Substitutions in an antibody Fv against a cupin domain-containing protein

Target sequence: MKIFDYRDVKAEKAEEDAKGLSVRWLITRETGAENFAIRLFEMEPDGYSPLHSHPWAHEVFILEGEGVVFAGGLERKFKAGDVIFVPPNELHQFKNTGERVVKFLCLIPYTGKR

Starting Fv, numbered sequentially along each chain: VH: EVQLVESGGGLVKPGGSLKLSCAASGFTVKFSDMSWVRQSPEKRLEWVAEVYGQPGFIYYPDTLTGRFTISRDNAKNTLYLEMTSLRSEDTAMYYCASKRTGVEYWGQGTLVTVSA VL: DIVMTQSPSSLAVSVGEKVTMSCRSSQSFLDLPYGNVVVAWFQQKPGQSPKMLIYWTSNRASGVPDRFTGSGSGTDFTLTISSVQAEDLAVYYCKQDYDGHTFGGGTKLEIK

Backbone model:
Amino acid sequence: MKIFDYRDVKAEKAEEDAKGLSVRWLITRETGAENFAIRLFEMEPDGYSPLHSHPWAHEVFILEGEGVVFAGGLERKFKAGDVIFVPPNELHQFKNTGERVVKFLCLIPYTGKR
Amino acid sequence: EVQLVESGGGLVKPGGSLKLSCAASGFTVKFSDMSWVRQSPEKRLEWVAEVYGQPGFIYYPDTLTGRFTISRDNAKNTLYLEMTSLRSEDTAMYYCASKRTGVEYWGQGTLVTVSA
Amino acid sequence: DIVMTQSPSSLAVSVGEKVTMSCRSSQSFLDLPYGNVVVAWFQQKPGQSPKMLIYWTSNRASGVPDRFTGSGSGTDFTLTISSVQAEDLAVYYCKQDYDGHTFGGGTKLEIK
């Protein structure tokens, strides 16, 4: 069993086309997980993830803050406590429209070749 | 300015191996979605491998049966394609590509010729 | 695999003429939210590598002239050149990105 504080995991740049977005890879195959990774994202005010699609899904839990998500052709508001599912291949983008940092957990399956 | 420069192509006998390189500049390979695409002498385009910047997931078309391996050296900002058990139908121009918010940038290609 | 079928295979037109070429997928993207955003168009001039013209069905890549327009949905996608220029001599390819990546066979555009 492993227990550690998430702040001990180094934050890194999330993607080339993101703004004000960092990721911590909390639980991964290196930790011993076989089926999915747990990541923590932090997004600064006016920050955004890339507008993109990919062959894996996102399972998201919003921990703090508020913003909008574009997915499935629709833009929806989100707030702390919301859960969000983005299916595979669906074009999506998350934006922080609030005044404080948005934090969210994102679970992704290991579906590609390792 | 985004630039992609492929190298490592050449003439190879059936059953041989080659490792292609794609030197990237103007963006960071670790954080970018990248792929290899080939064009046959008949000008048919075929995707052969991709890697997503984060989380580093790799995908291949089912038709290539495990003969090709995509990899990255993030310290050198370089993408690779290792090809083994080469066949005559693998003769093609091999292009490296990167994707930025839906937009793709392609290199000039490197020619692979598989001939007895 | 999703097959992308392009037509015509070739055509020749005079400068200033309007050109429309089509790309049909073997699978409809209509049931997908924004399923039309998985199609792209490429231009390959003689002796050059392919260059993206259109992404997400209708968005022009940077530096692509306004005369190039992409449209479509479901199974049927088109690239239109409103007033062909001499430098538009090329082969044009469509691609789908919904399930893997598949290219069409190309449409060769010649200038009379």

All structures and outcomes described here were computed, and none was measured.

Round 1. Heavy-chain phenylalanine 31 was changed to arginine and heavy-chain arginine 100 to aspartate. The predicted verdict was greatly reduced binding. Phe31, in CDR-H1, had lain against target Lys13, Glu15 and Glu16, while Arg100, in CDR-H3, had formed a salt bridge with target Asp17. The variant could not be placed reliably on the target. Aspartate facing this acidic loop may have turned attraction into repulsion. The starting Fv remained the working design.

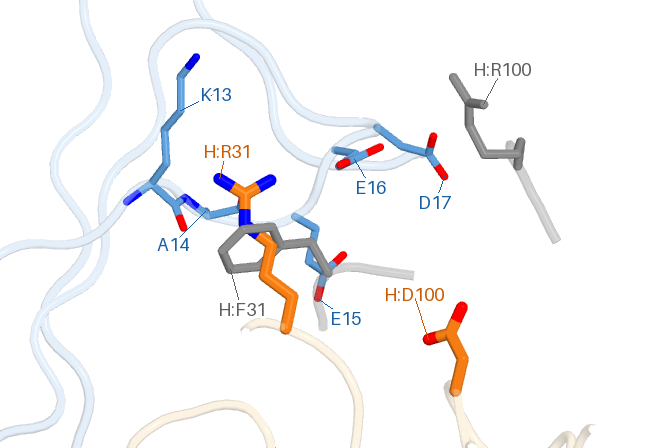
Heavy-chain phenylalanine 31 to arginine and arginine 100 to aspartate near target Lys13 to Asp17, with old side chains gray, new ones orange and target residues blue. Throughout, dashed lines are the polar contacts of just the one model drawn; some don't hold up in repeat predictions, and the text doesn't count them.

Round 2. Heavy-chain glutamine 54 became tyrosine, heavy-chain phenylalanine 57 became arginine, and light-chain tyrosine 98 became asparagine. Once these were in place, the Fv was predicted to bind far more loosely. In CDR-H2, Gln54 had hydrogen-bonded to target Glu12 and Trp25, and Phe57 had covered target Trp56, Ile108, Pro109 and Tyr110. Tyr98, in CDR-L3, had rested on target Asn89. No dependable complex emerged, although a charged arginine seemed poorly suited to the hydrophobic patch. All three substitutions were discarded.

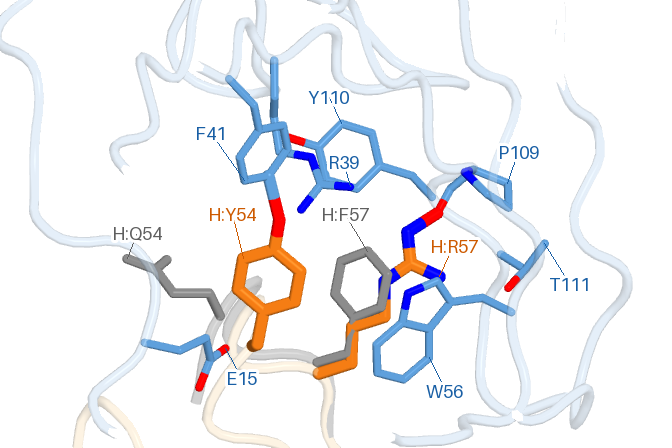
Heavy-chain glutamine 54 to tyrosine and phenylalanine 57 to arginine, with target Glu15, Arg39, Trp56 and Tyr110.

Round 3. With heavy-chain phenylalanine 31 to serine, glycine 53 to isoleucine and arginine 100 to glutamine, predicted binding weakened sharply. The binding mode was uncertain. Serine offered little to replace the ring against target Lys13, Glu15 and Glu16, and neutral glutamine could not keep the salt bridge to target Asp17. Isoleucine may also have crowded CDR-H2, where Gly53 had just grazed target Glu15. The working design was unchanged.

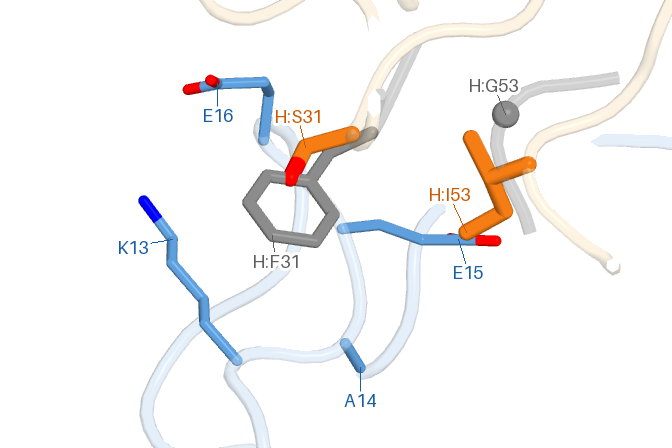
Heavy-chain phenylalanine 31 to serine and glycine 53 to isoleucine beside target Lys13 to Glu16.

Round 4. Heavy-chain aspartate 33 was changed to glutamate, glycine 53 to valine and tyrosine 59 to tryptophan. The set amounted to a predicted loss for binding. Asp33 had sat near the like charge of target Glu15, and glutamate retained that charge. Tyr59, in CDR-H2, had contacted target Pro55, Trp56 and Gly112 and hydrogen-bonded to target Thr111. Loss of its hydroxyl or added bulk at position 53 could have mattered, but the structure was too uncertain to tell. None was kept.

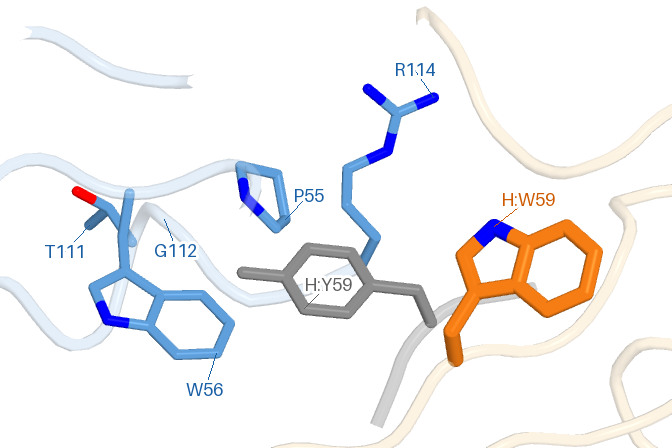
Heavy-chain tyrosine 59 to tryptophan among target Pro55, Trp56, Thr111 and Gly112.

Round 5. Heavy-chain phenylalanine 57 was changed to methionine and light-chain valine 38 to leucine. In predicted binding, the pair was an improvement over the working design. Met57 kept target Trp56 and Tyr110 but gave up Ile108 and Pro109, while heavy-chain Tyr59 gained packing against target Thr111. In CDR-L1, the longer Leu38 just reached target Ser53, Asn89 and Leu91, where valine had made no consistent contact. Flexible methionine may have let its neighbors settle better, but the contacts did not clearly explain the gain, since heavy-chain Lys30 also lost its salt bridge to target Glu12. Both substitutions entered the working design.

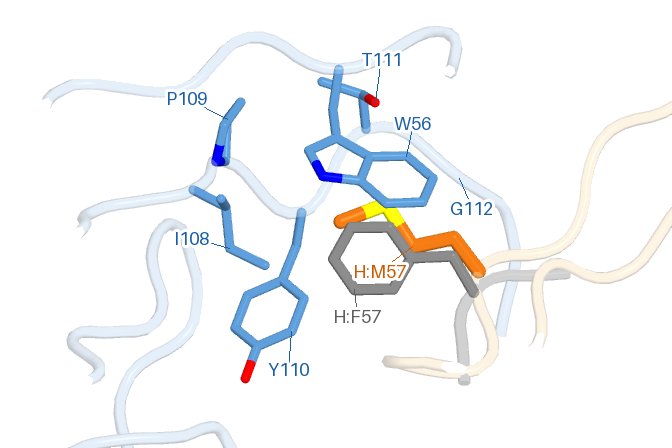
Heavy-chain phenylalanine 57 to methionine beside target Trp56 and Ile108 to Gly112.

Round 6. The substitutions were heavy-chain phenylalanine 31 to proline, tyrosine 52 to phenylalanine and isoleucine 58 to valine. Relative to the working design, they made a much poorer predicted binder. In CDR-H2, Tyr52 had rested on target His54, Pro55 and Trp56, and Ile58 had paired backbone to backbone with target Lys113. Those substitutions were conservative, whereas proline removed the ring beside target Glu15 and Glu16 and constrained the backbone. With no trustworthy structure, the cause stayed open, and the set was dropped.

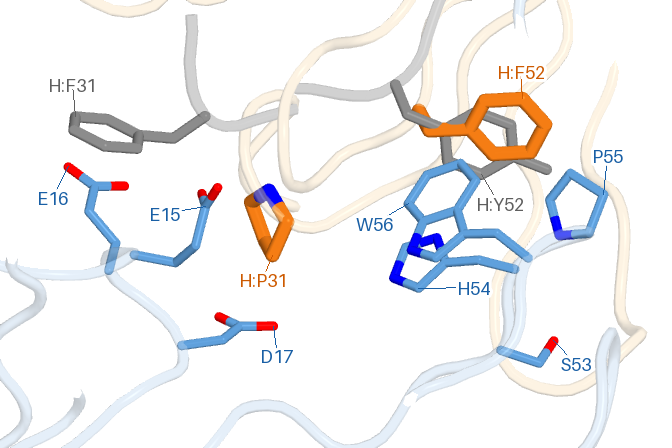
Heavy-chain tyrosine 52 to phenylalanine and phenylalanine 31 to proline, with target His54 to Trp56 and Glu15 to Asp17.

Round 7. Heavy-chain methionine 57 was returned to phenylalanine, and heavy-chain isoleucine 58 was changed to threonine. The computed verdict was reduced binding. Phe57 recovered target Ile108 and Pro109, and Thr58 traded packing on target Lys113 for another hydrogen bond to its backbone. The salt bridge from heavy-chain Lys30 returned too. However, heavy-chain Tyr59 and Tyr60 lost packing on target Thr111 and Lys113, respectively, and heavy-chain Asp33 again approached target Glu15. A broader footprint at position 57 may have come at its neighbors' expense. Met57 and Ile58 stayed.

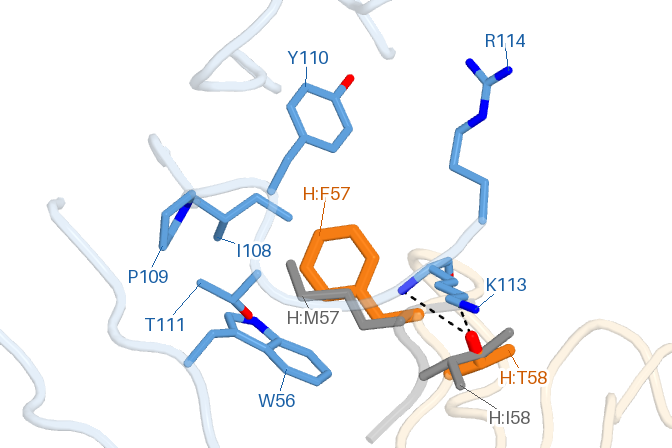
Heavy-chain methionine 57 to phenylalanine and isoleucine 58 to threonine, with target Trp56, Ile108, Tyr110 and Lys113.

Round 8. Heavy-chain phenylalanine 31 became tryptophan, tyrosine 52 became histidine and isoleucine 58 became valine, while light-chain tyrosine 98 became valine. Once so altered, the Fv was expected to bind far more loosely. Trp31 spread across target Lys13 to Glu16, and His52 kept the partners of tyrosine. However, Val58 lost the backbone hydrogen bond to target Lys113, Val98 no longer packed against target Asn89, and heavy-chain Thr101 left target Leu51. These losses apparently outweighed the larger ring, and nothing was carried forward.

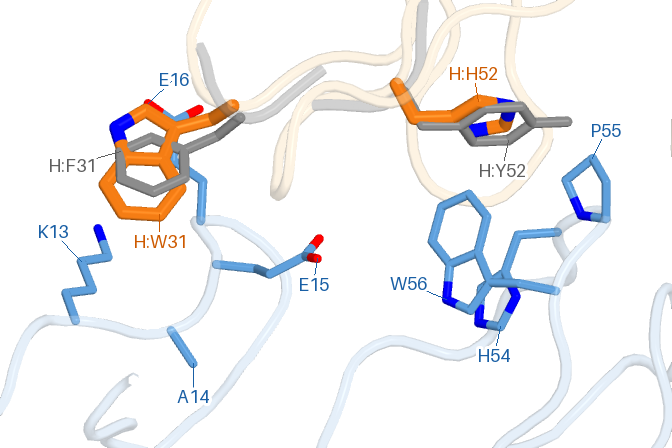
Heavy-chain phenylalanine 31 to tryptophan and tyrosine 52 to histidine, with target Lys13 to Glu16 and His54 to Trp56.

Round 9. With heavy-chain glutamine 54 to proline, proline 55 to glutamate and arginine 100 to lysine, predicted binding improved. Glu55, in CDR-H2, preserved the packing against target Trp25, Trp56 and Ile108 and added a salt bridge to target Arg39. Its methylene groups could lie on the hydrophobic surface while its carboxylate met the positive charge, which plausibly offset the nearness of target Glu15. Pro54 rested on that Glu15, as glutamine had. Lys100 moved its salt bridge from target Asp17 to Glu16, and heavy-chain Lys30 regained target Glu12. All three joined the working design, their separate contributions unresolved.

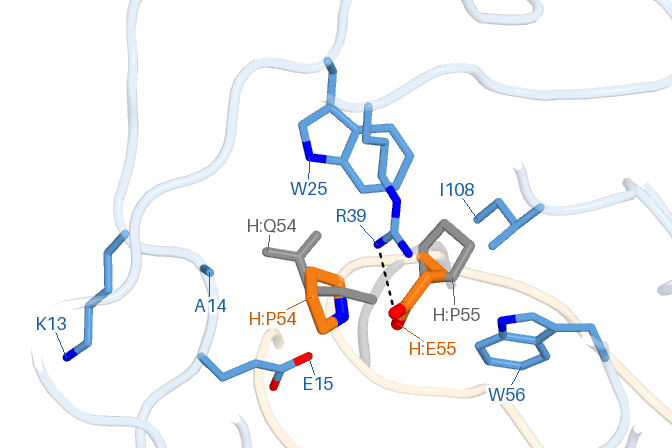
Heavy-chain proline 55 to glutamate and glutamine 54 to proline, with target Glu15, Trp25, Arg39, Trp56 and Ile108.

Round 10. Heavy-chain methionine 57 was changed to arginine and lysine 100 to asparagine. Together they represented a large predicted loss for binding. The Fv took up a different position on the target. Arg57 left the patch of target Trp56, Ile108 and Tyr110 and lay near the like charge of target Arg29, while Asn100 made no lasting contact in place of the salt bridge to target Glu16. Adding charge at a hydrophobic site and removing it at an acidic one probably undid two anchors together. Neither was retained.

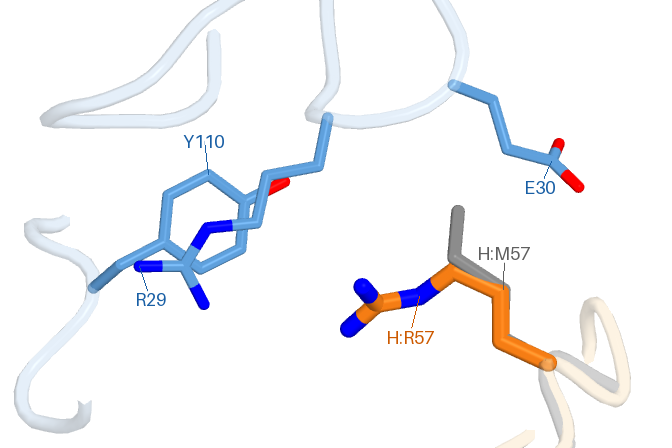
Heavy-chain methionine 57 to arginine near target Arg29, Glu30 and Tyr110, with the earlier binder superimposed on the new placement.

Round 11. Heavy-chain glutamate 55 was changed to proline, methionine 57 to phenylalanine and isoleucine 58 to threonine. In terms of computed binding, this was a long step backward from the working design. Pro55 still touched target Trp25 and Ile108 but lost Trp56 and the salt bridge to Arg39. Phe57 extended to target Gly112, yet Thr58 lost the backbone pairing with target Lys113, and heavy-chain Lys30 parted from target Glu12. Extra aromatic contact seemed a poor exchange for these polar links, and the working design stood.

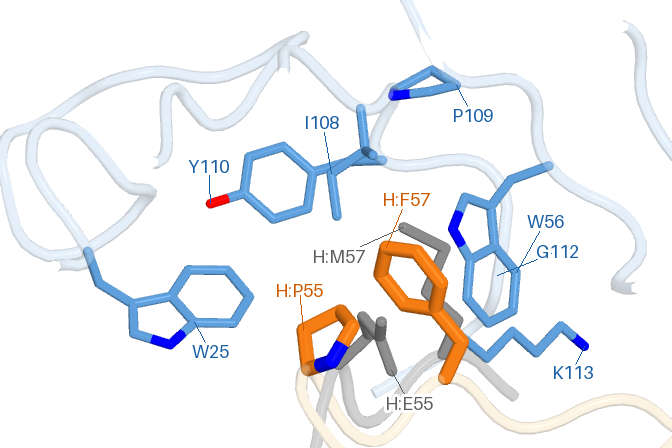
Heavy-chain methionine 57 to phenylalanine and glutamate 55 to proline, with target Trp25, Trp56, Ile108 and Tyr110.

Round 12. Heavy-chain lysine 100 was changed to arginine, alongside light-chain tyrosine 34 to glycine, threonine 57 to methionine and glycine 100 to proline. Relative to the working design, these made a better predicted binder. Arg100 bridged to target Asp17 and packed against Glu16, so its long, charged side chain served both acidic residues. In the light chain, position 34 only brushed target Gly73 in either form, Met57 and Pro100 made no regular target contact, and Leu38 now packed against target Asn89. Heavy-chain Met57 lost target Tyr110. The light-chain substitutions may have acted through loop shape, but no single cause could be assigned. All four were carried forward.

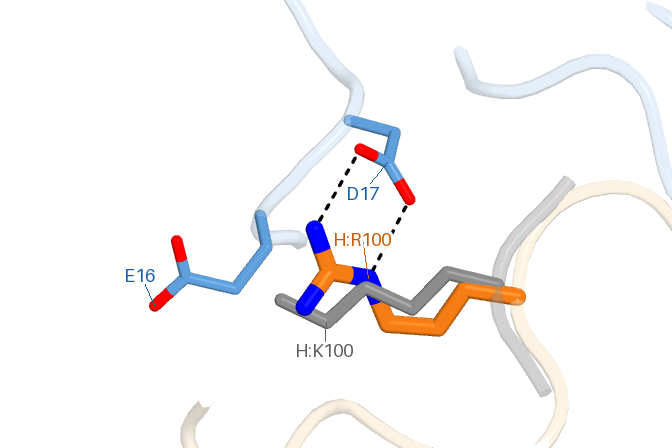
Heavy-chain lysine 100 to arginine beside target Glu16 and Asp17.

Round 13. Heavy-chain glutamate 55 became leucine and methionine 57 became phenylalanine, while light-chain glycine 34 became tyrosine and tyrosine 98 became phenylalanine. The predicted verdict was much reduced binding. Leu55 kept the hydrophobic contacts but could not pair with target Arg39, and Phe57 exchanged target Ile108 for Tyr110. Phe98 still held target Asn89, and Tyr34 found target Pro87, Pro88 and Glu90. Even new hydrogen bonds from light-chain Asn36 apparently failed to offset the lost salt bridges of heavy-chain Glu55 and Lys30. The set was discarded.

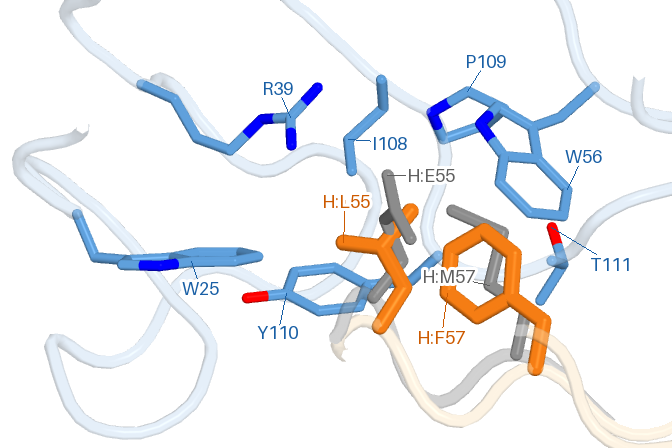
Heavy-chain glutamate 55 to leucine and methionine 57 to phenylalanine, with target Trp25, Arg39, Trp56, Ile108 and Tyr110.

Round 14. Heavy-chain threonine 28 was changed to asparagine and phenylalanine 31 to isoleucine, with light-chain asparagine 36 to aspartate and proline 100 to valine. Once these were made, the modelled Fv bound far more loosely. Asn28 and Ile31 both gained backbone hydrogen bonds with target Glu16, though Ile31 lost target Ala14. Asp36, in CDR-L1, gave up contact with target Leu91, perhaps because a carboxylate was unwelcome beside leucine. Val100 stayed clear of the target. These modest changes did not fully explain so large a drop, and none was kept.

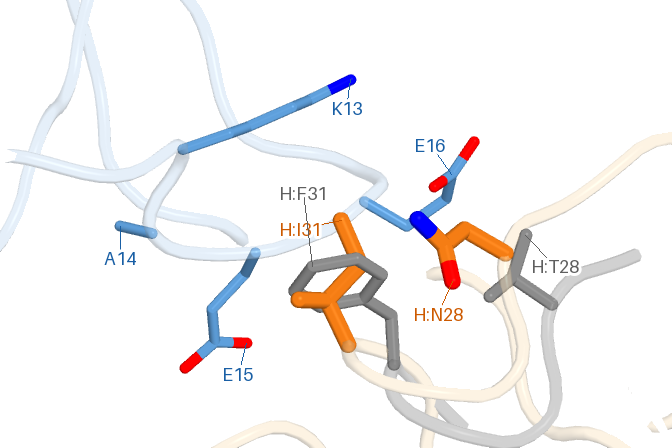
Heavy-chain phenylalanine 31 to isoleucine and threonine 28 to asparagine beside target Lys13 to Glu16.

Round 15. With heavy-chain threonine 28 to serine, glutamate 55 to phenylalanine and methionine 57 to phenylalanine, plus light-chain leucine 38 to valine, predicted binding weakened greatly. Ser28 skimmed target Glu16 as before, and Phe57 added target Tyr110. Phe55 covered target Trp25, Trp56 and Ile108 but only packed against Arg39, without a salt bridge. The shorter Val38 fell away from target Asn89 and Leu91, and heavy-chain Lys30 again lost target Glu12. Hydrophobic bulk appeared unable to replace charge pairing, and the working design was retained.

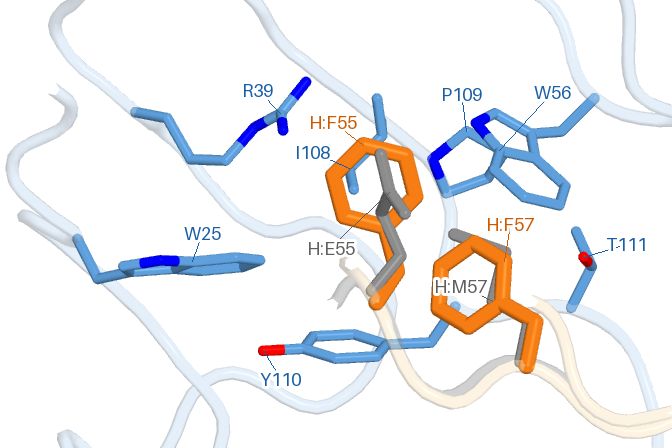
Heavy-chain glutamate 55 to phenylalanine and methionine 57 to phenylalanine, with target Trp25, Arg39, Trp56 and Tyr110.

Round 16. Heavy-chain arginine 100 became tyrosine, while light-chain glycine 35 became asparagine and tyrosine 98 became methionine. The combination was a large predicted loss for binding. Tyr100 lay against target Glu16 and Asp17 but had no positive charge to offer them, and the heavy-chain Lys30 salt bridge also disappeared. Met98 kept packing on target Asn89 without the backbone hydrogen bond, and Asn35 made no stable contact. Lost electrostatic attraction was a likely contributor, and the substitutions were dropped.

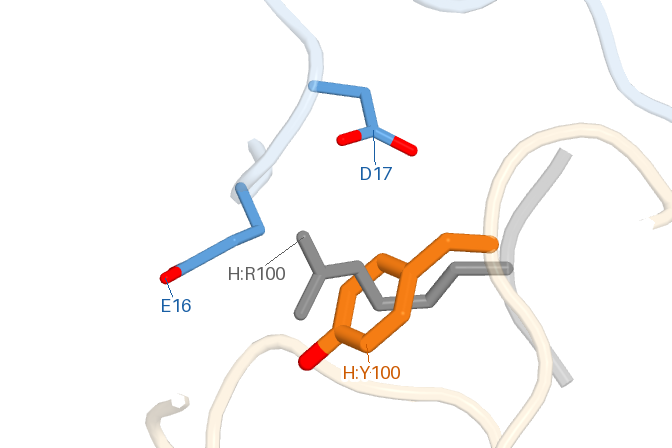
Heavy-chain arginine 100 to tyrosine beside target Glu16 and Asp17.

The best design was that of round 12, with a confidently modelled interface and far better predicted binding than the start. It carried heavy-chain Pro54, Glu55 and Met57 and light-chain Gly34, Leu38, Met57 and Pro100.

Final sequence: VH: EVQLVESGGGLVKPGGSLKLSCAASGFTVKFSDMSWVRQSPEKRLEWVAEVYGPEGMIYYPDTLTGRFTISRDNAKNTLYLEMTSLRSEDTAMYYCASKRTGVEYWGQGTLVTVSA VL: DIVMTQSPSSLAVSVGEKVTMSCRSSQSFLDLPGGNVLVAWFQQKPGQSPKMLIYWMSNRASGVPDRFTGSGSGTDFTLTISSVQAEDLAVYYCKQDYDPHTFGGGTKLEIK

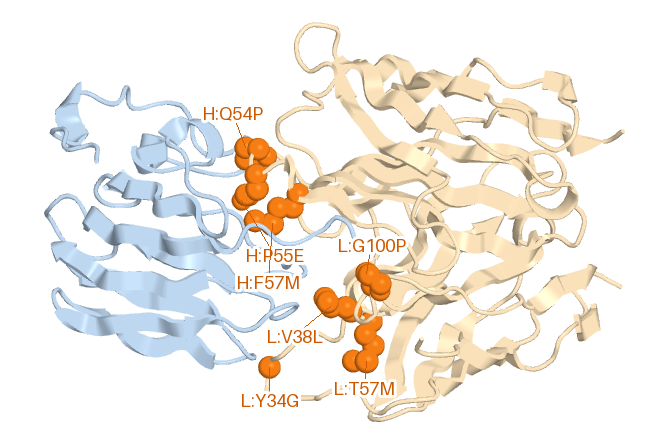
The final complex, with the target pale blue, the binder pale orange and side chains that differ from the start as orange spheres.

Because substitutions always came in groups, the preferences at single positions remained inferences. At the target's acidic loop, the predictions favored positive charge: arginine or lysine at heavy-chain 100 for Glu16 and Asp17, and heavy-chain Lys30 for Glu12, with heavy-chain Phe31 lying along the loop. At the target's Trp25, Trp56 and Ile108 patch, they favored heavy-chain Glu55, which both packed and paired with target Arg39, and a flexible, nonpolar methionine at heavy-chain 57.

The predictions also favored keeping heavy-chain Tyr52 and Tyr59 against target Pro55 and Trp56, and heavy-chain Ile58 paired with the target Lys113 backbone. Around target Asn89 and Leu91, they favored light-chain Asn36, Leu38, Trp56 and Tyr98. They disfavored combinations with a neutral or acidic residue at heavy-chain 100, arginine or a restored phenylalanine at heavy-chain 57, a branched side chain at heavy-chain 53, or a hydrophobic replacement for heavy-chain Glu55.